# Reshaping a nanobody against ribosomal protein uS17

A lysine near the C-terminus of uS17, a protein of the bacterial small ribosomal subunit, holds out a long, positively charged side chain. The site it belongs to also offers polar loops with exposed backbone, several aspartates and a partly hydrophobic strand. Here we change a nanobody against that site step by step, comparing each variant with the best design so far.

Target sequence: MSTENTTEAPERNYRKTRRGYVVSDKMDKTVVVEVEDRVKHALYGKVMRRTTKVKAHDENNSVGVGDLVSIMETRPLAATKRWRVVEILEKAK

Starting nanobody: QLQLVESGGGLVQAGGSMRLSCAASRNDGIDYMGWHRQAPGKQRELVAKIRGERIRYADSVKGRFTISRDNTKNTVYLQMNSLKVEDTAVYYCAANLLYTIDMYWGQGTQVTVSS

In silico complex, binder last:
Amino acid sequence: MSTENTTEAPERNYRKTRRGYVVSDKMDKTVVVEVEDRVKHALYGKVMRRTTKVKAHDENNSVGVGDLVSIMETRPLAATKRWRVVEILEKAK
Amino acid sequence: QLQLVESGGGLVQAGGSMRLSCAASRNDGIDYMGWHRQAPGKQRELVAKIRGERIRYADSVKGRFTISRDNTKNTVYLQMNSLKVEDTAVYYCAANLLYTIDMYWGQGTQVTVSS
């Protein structure tokens, strides 16, 4: 019973994680992160890339432009979601 | 495991200057170092942070405050010039370790700017 990640349907699971590069840290406690999603087609095995920019909360102003970060979806209120930086995976440069 | 020891602070007249210092207990694994402040009734806010050559200042202090870091001593400094009464706050040294967003905080030092 240790593998439950395949049932993370979007209806109730809002604690998704993503990774991406910080592209702006000009706002207090907020960074803009460029997230790349990769979708592998189950039948053909082709990997497709998609990038989006999201705002992520950085409570302590601890990340900067060029950092690779892990962000986690915050608790939704009115079906809207926020991201929060939870880990620095690689430092800039 | 990381301790920050602050020095400086105190009472100063408006228009005056003051220098804060903060030494970290280790010299490896530290990412950003910087200063935050909290005035009475307000949230703690970033004042300045430094990582290598990258420096970020809050808009309210640009041109008046200068942050610098001596990596050989694991020490960060905040030179505060042209102090204003609204700079009155508790100033906290802050640092995070590489690859974490968690901050280590100093105990804080009071800076009081009198008119």

All structures and binding outcomes here are predicted by computation, and none is measured. Residues are numbered sequentially along each chain, without an antibody numbering scheme, and belong to the nanobody unless assigned to the target.

At the start, CDR1 touches that lysine, target K91, and the target loop from S62 to G64. CDR2 supplies positively charged side chains, while CDR3 lies against the target strand from V85 to E90.

## Step 1: R51Y+R56K

In CDR2, R51 forms a salt bridge with target D67, and R56 hydrogen-bonds to the backbone of target D25 and K26. Following R51Y+R56K, predicted affinity decreases relative to the starting design, which we keep.

The variant has no reliable pose. Losing the salt bridge is a plausible cause, but the two swaps cannot be separated here.

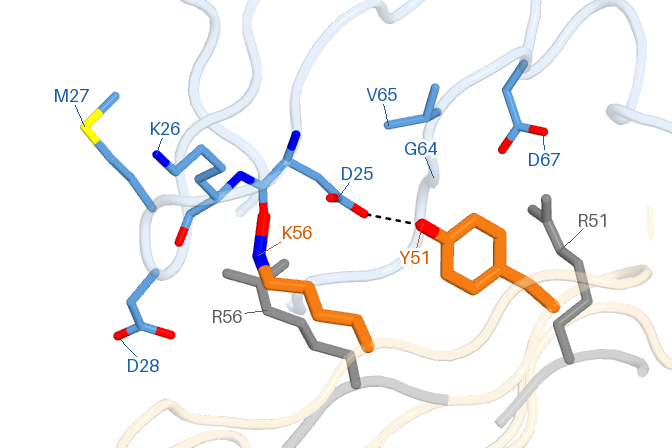
R51Y+R56K near target D25, K26 and D67, with old side chains in gray, new ones in orange and target residues in blue. Throughout, dashed lines are the polar contacts of just the one model drawn; a bond that most other predictions lack is treated as absent in the text.

## Step 2: Y32N

Y32 in CDR1 rests against target S62, V63 and G64. Benchmarked against the starting design, Y32N ranks about equally for predicted binding and is not adopted.

Asparagine hydrogen-bonds to the backbone of target S62, while Y99 loses contact with target E90. The new bond may roughly offset the lost packing.

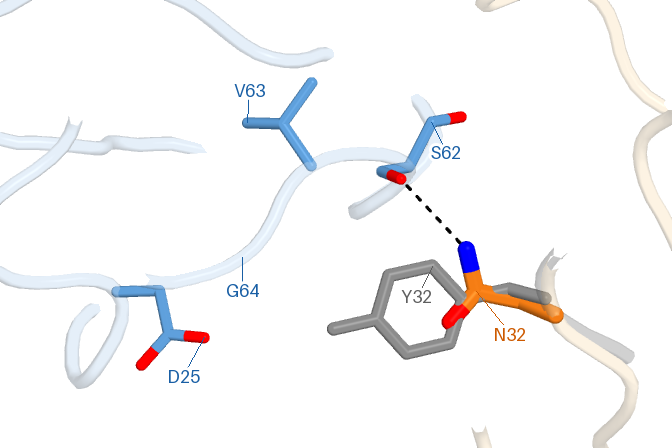
Y32N beside target S62, V63 and G64.

## Step 3: K49A

K49 in CDR2 donates hydrogen bonds to the backbone of target N61 and V63. Computed affinity following K49A turns out lower, so lysine stays.

The complex cannot be modelled with confidence. Alanine has neither the reach nor the amino group for those bonds, which probably explains the loss.

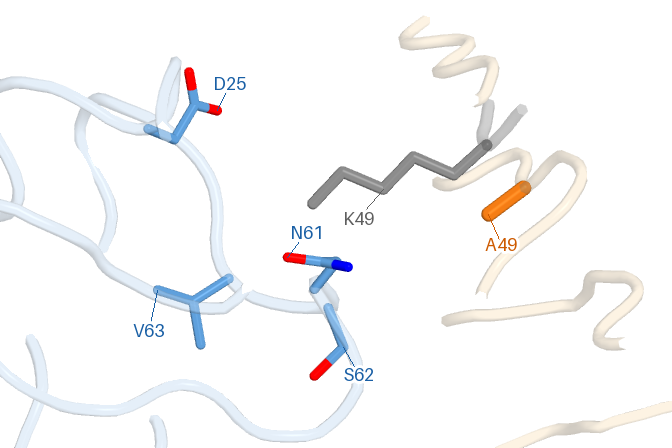
K49A near target D25, N61 and V63.

## Step 4: Y32M

We return to the CDR1 tyrosine lying on target S62, V63 and G64. With Y32M, predicted affinity for the target rises, making this the best design so far.

Methionine touches only target V63, but other contacts appear. Framework L46 makes a backbone hydrogen bond to target D28, and target D25 gains a salt bridge from K49 and packing from R56. A flexible, nonpolar side chain may let the surrounding interface settle more closely.

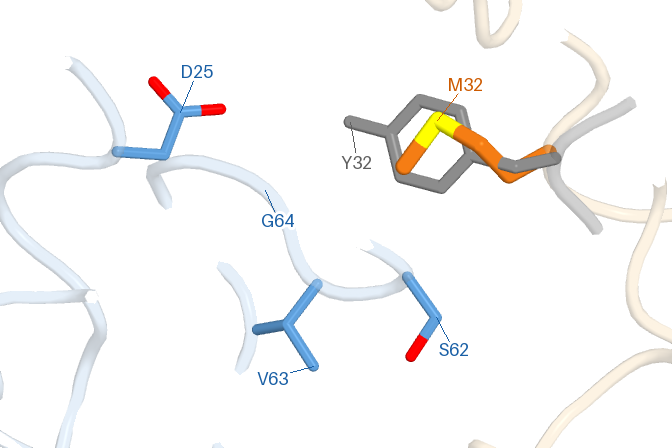
Y32M with target D25, S62, V63 and G64.

## Step 5: I101Q

I101 in CDR3 sits against target V85, V86 and I88, with backbone hydrogen bonds to target N60 and S62. Following I101Q, modelled affinity decreases relative to the Y32M design, and isoleucine is retained.

No dependable pose emerges. A polar amide may suit this hydrophobic patch less well, at least in the present design.

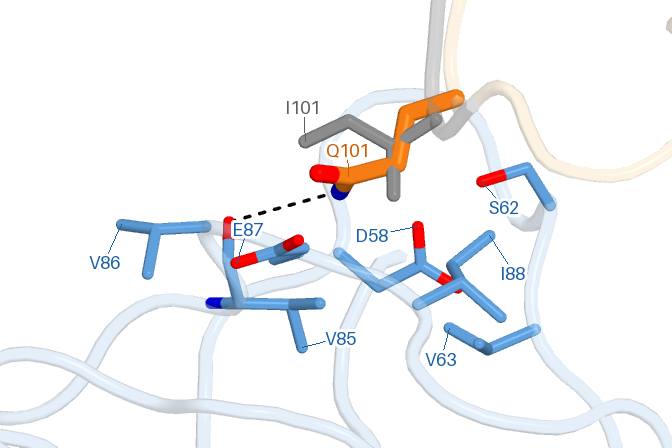
I101Q beside target V85, V86 and I88.

## Step 6: R51Y+Y99L

R51 pairs with target D67, while Y99 in CDR3 covers target L89, E90 and K91. Against the best design so far, R51Y+Y99L ranks lower for predicted binding and is set aside.

Its placement is too uncertain to read contacts from. The missing charge, the missing ring at position 99 or both could be responsible.

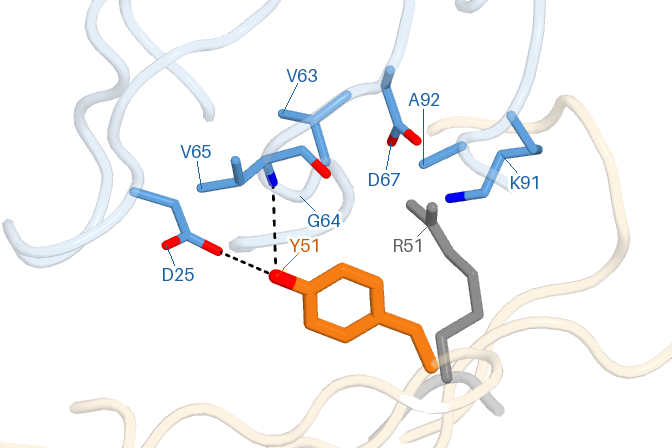
R51Y, one swap of the pair, near target D67 and K91.

## Step 7: D31W

D31 in CDR1 lies against target K91 and forms a salt bridge with it. Predicted affinity following D31W turns out lower, so aspartate remains.

The variant cannot be placed reliably. Tryptophan adds bulk and removes the negative charge, and the broken ion pair is a likely cost.

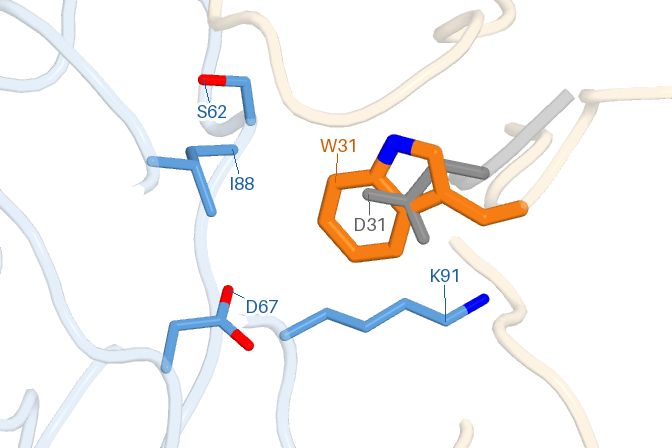
D31W near target I88 and K91.

## Step 8: G52D+L97R

Neither G52 in CDR2 nor L97 in CDR3 touches the target consistently. With G52D+L97R, computed affinity rises, and both swaps join Y32M in the best design so far.

D52 gives target K91 a second acidic partner, while Y99 loses its contact with that lysine. R97 makes no lasting contact. The new salt bridge is the most visible explanation, although neither swap is tested alone and either could contribute.

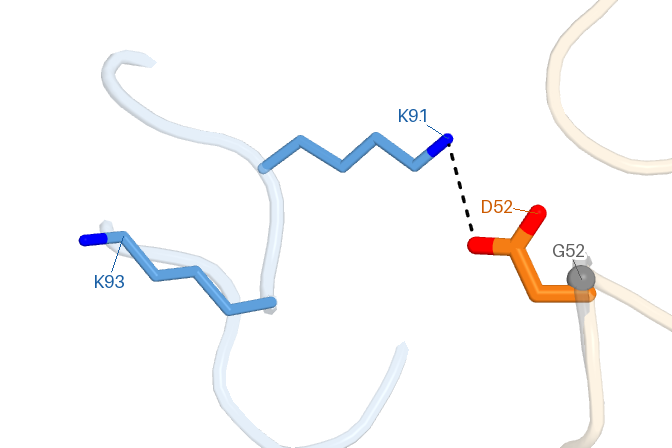
G52D, one swap of the pair, with target K91 and K93.

## Step 9: N96E

N96 in CDR3 only grazes target S62 and I88. Following N96E, predicted affinity decreases sharply relative to the best design so far, and the swap is dropped.

There is no trustworthy pose, and such faint original contacts do not explain so large a loss. One possibility is that glutamate brings an unpaired charge into a sheltered space.

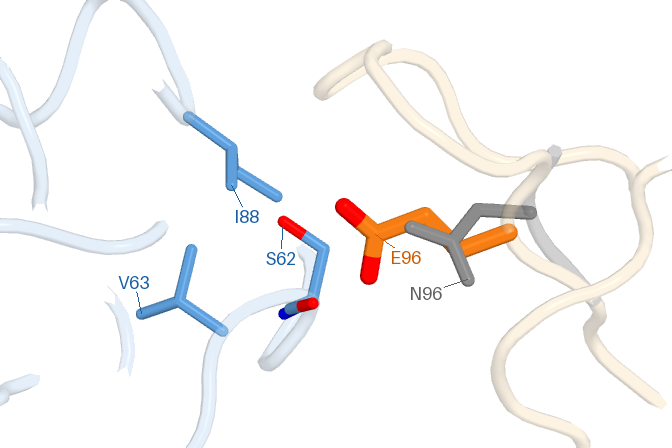
N96E laid onto the earlier design's pose, near target S62, V63 and I88.

## Step 10: M103A

M103 in CDR3 leans on target N60 and S62. Benchmarked against the best design so far, M103A ranks higher for predicted binding and is carried forward.

Alanine still touches target N60, now joined by framework W105. K49 gains packing against target N61, while M32 loses a contact with target S62. Trimming the side chain seems to let other residues approach this loop.

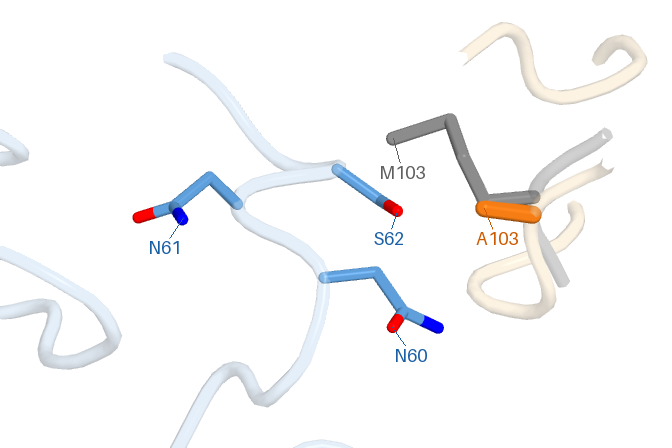
M103A beside target N60, N61 and S62.

## Step 11: R51Y

R51 bridges to target D67 and now also rests against target K91, despite their like charges. Modelled affinity following R51Y alone turns out far lower, so arginine stays.

Tyrosine hydrogen-bonds to target D25 and touches target G64. M32 and N96 gain contacts with target S62, and Y99 with target K91. However, the bridge to target D67 is gone, as is the one between D52 and target K91. The added contacts apparently cannot replace two ion pairs.

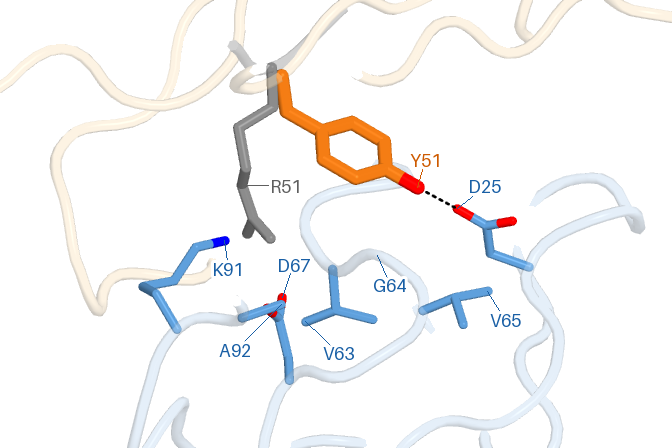
R51Y among target D25, G64, D67 and K91.

## Step 12: R54S

R54 in CDR2 hydrogen-bonds to the backbone of target V65. With R54S, predicted affinity stays about where it was, and the best design so far is unchanged.

Serine has no persistent contact with the target, which suggests that the original bond contributes little.

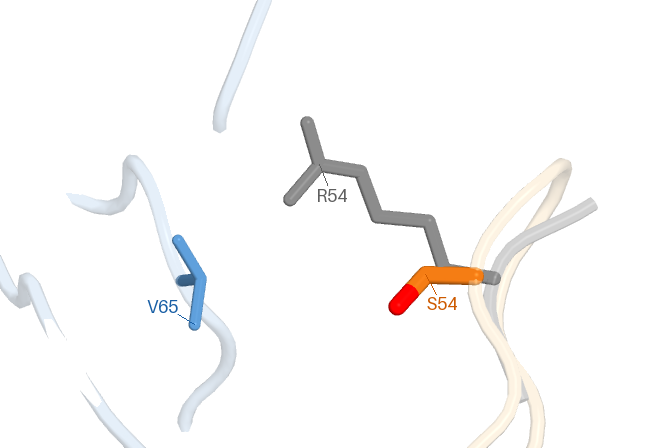
R54S near target V65.

## Step 13: R54Y+A103Y

This pair replaces R54, bonded to the backbone of target V65, and A103, touching target N60. Following R54Y+A103Y, computed affinity decreases relative to the best design so far, and neither swap is kept.

Y54 hydrogen-bonds to target D25 and the V65 backbone, and lies against target G64 and V65. Y103 contacts target N60 and S62 and bonds to the target's N61 backbone. Meanwhile, framework H36 and W105 lose target N61 and N60, respectively. Bulk at position 103 may hold the framework away, though Y54 could share the blame.

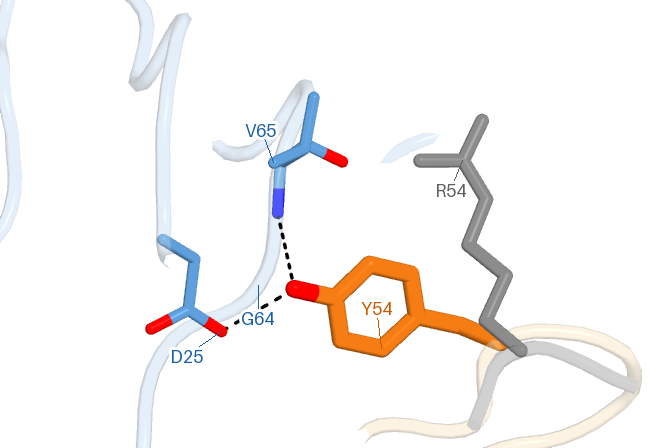
R54Y, one swap of the pair, with target D25, G64 and V65.

## Step 14: I101Q

I101 still meets target V85, V86 and I88, but the design has acquired G52D+L97R+M103A since step 5. Against this background, I101Q ranks about equally for predicted binding, and we keep isoleucine.

Glutamine preserves the backbone bonds and the packing against target V85 and V86. It loses target I88 but adds a hydrogen bond to the target's V86 backbone. The intervening swaps may steady the interface enough to tolerate this trade.

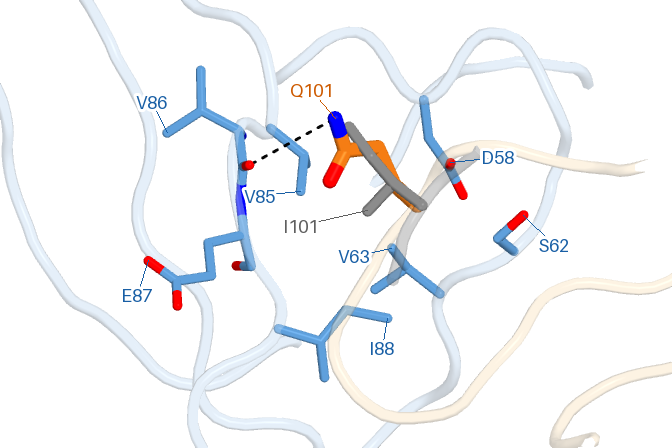
I101Q along target V85, V86, E87 and I88.

## Step 15: R56L

R56 now lies against target D25 and forms a salt bridge with it. Predicted affinity following R56L turns out lower, so arginine is retained.

Leucine touches target D25 and K26. Y99 regains target K91, while K49 loses its packing against target N61. Nonpolar contact appears to be a poor substitute for charge pairing at this aspartate.

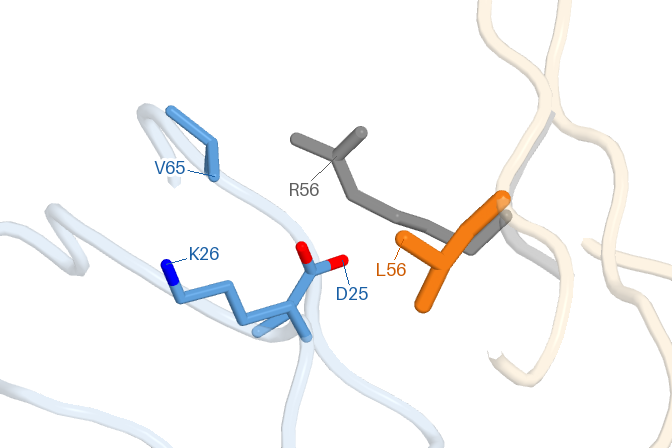
R56L beside target D25 and K26.

## Step 16: D31L

D31 shares target K91 with D52, each making a salt bridge. With D31L, modelled affinity falls steeply, and the swap is discarded.

Leucine rests against the lysine without balancing its charge, and R51 loses its packing there. Together with D31W, this suggests that position 31 needs its negative charge even when D52 is present.

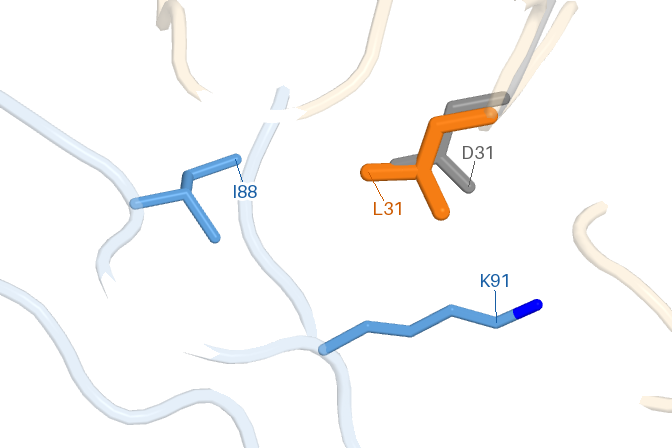
D31L with target I88 and K91.

## Step 17: K49Y

K49 now bridges to target D25, lies against target N61 and bonds to the backbone of target N61 and V63. Following K49Y, predicted affinity decreases greatly relative to the best design so far, so lysine stays.

No convincing pose is found. Since both small alanine and large tyrosine do worse, the charged amino group probably matters more than size.

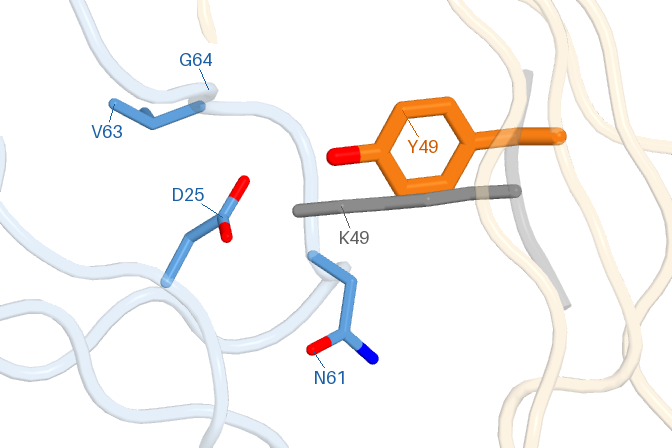
K49Y near target D25, N61 and V63.

## Step 18: R51Q+N96Y

R51 engages target D67 and K91, while N96 sits against target S62. Benchmarked against the best design so far, R51Q+N96Y ranks lower for predicted binding and is not adopted.

Q51 only brushes target K91, and D52 loses its salt bridge there. Y96 spreads over target N60, N61 and S62, bonding to the backbone of the first. M32, L98 and Y99 gain packing while K49 loses some. The lost ion pairs echo step 11 and may outweigh these gains, but neither swap is isolated.

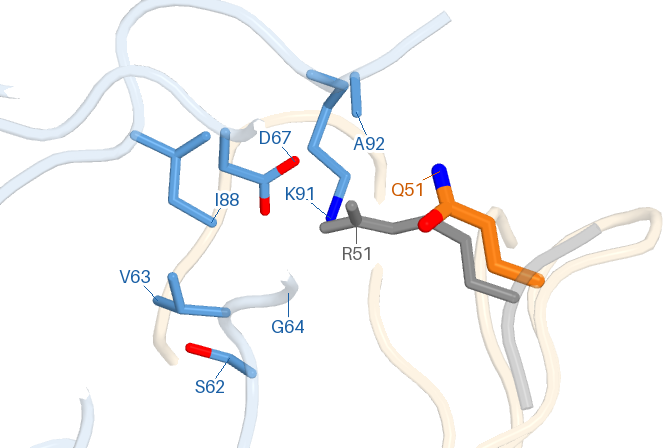
R51Q, one swap of the pair, near target D67 and K91.

## The best design overall

The highest-ranked nanobody carries Y32M+G52D+L97R+M103A. Its predicted binding is far better than that of the start, and its interface is modelled with moderate confidence.

Final nanobody: QLQLVESGGGLVQAGGSMRLSCAASRNDGIDMMGWHRQAPGKQRELVAKIRDERIRYADSVKGRFTISRDNTKNTVYLQMNSLKVEDTAVYYCAANRLYTIDAYWGQGTQVTVSS

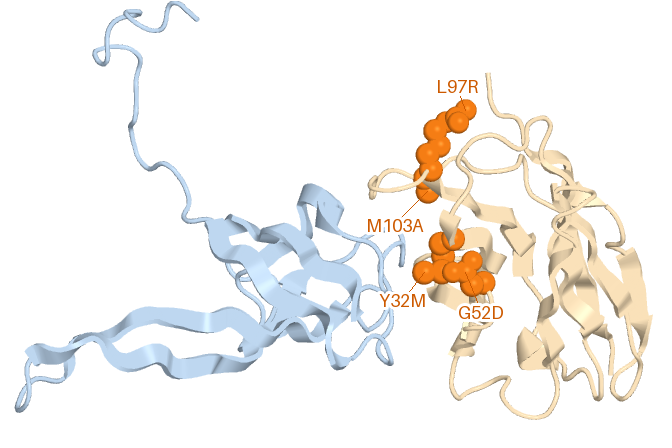
The final complex, with the target in pale blue, the nanobody in pale orange and side chains that differ from the start as orange spheres.

## What uS17 wants from a binder

The predictions chiefly favor matched charges. Target K91 is best met by aspartate at nanobody position 31, with another at 52 in the top design, although that one arrives together with R97. Target D67 calls for arginine at 51, and target D25 for arginine at 56 and lysine at 49, which also bonds to the backbone of target N61 and V63.

Along the target loop from N60 to G64, the models prefer flexible methionine at nanobody position 32 and small alanine at 103, apparently because these let neighbors make contact. Isoleucine at 101 is the most consistent choice for the target's hydrophobic strand, with glutamine tolerated in only one of two backgrounds. Position 54 accepts serine with little change.

The predictions argue against glutamate at 96 and against the uncharged replacements tried at 31, 49, 51 and 56. They also caution against adding aromatic rings for extra contact when salt bridges or framework packing are lost in exchange.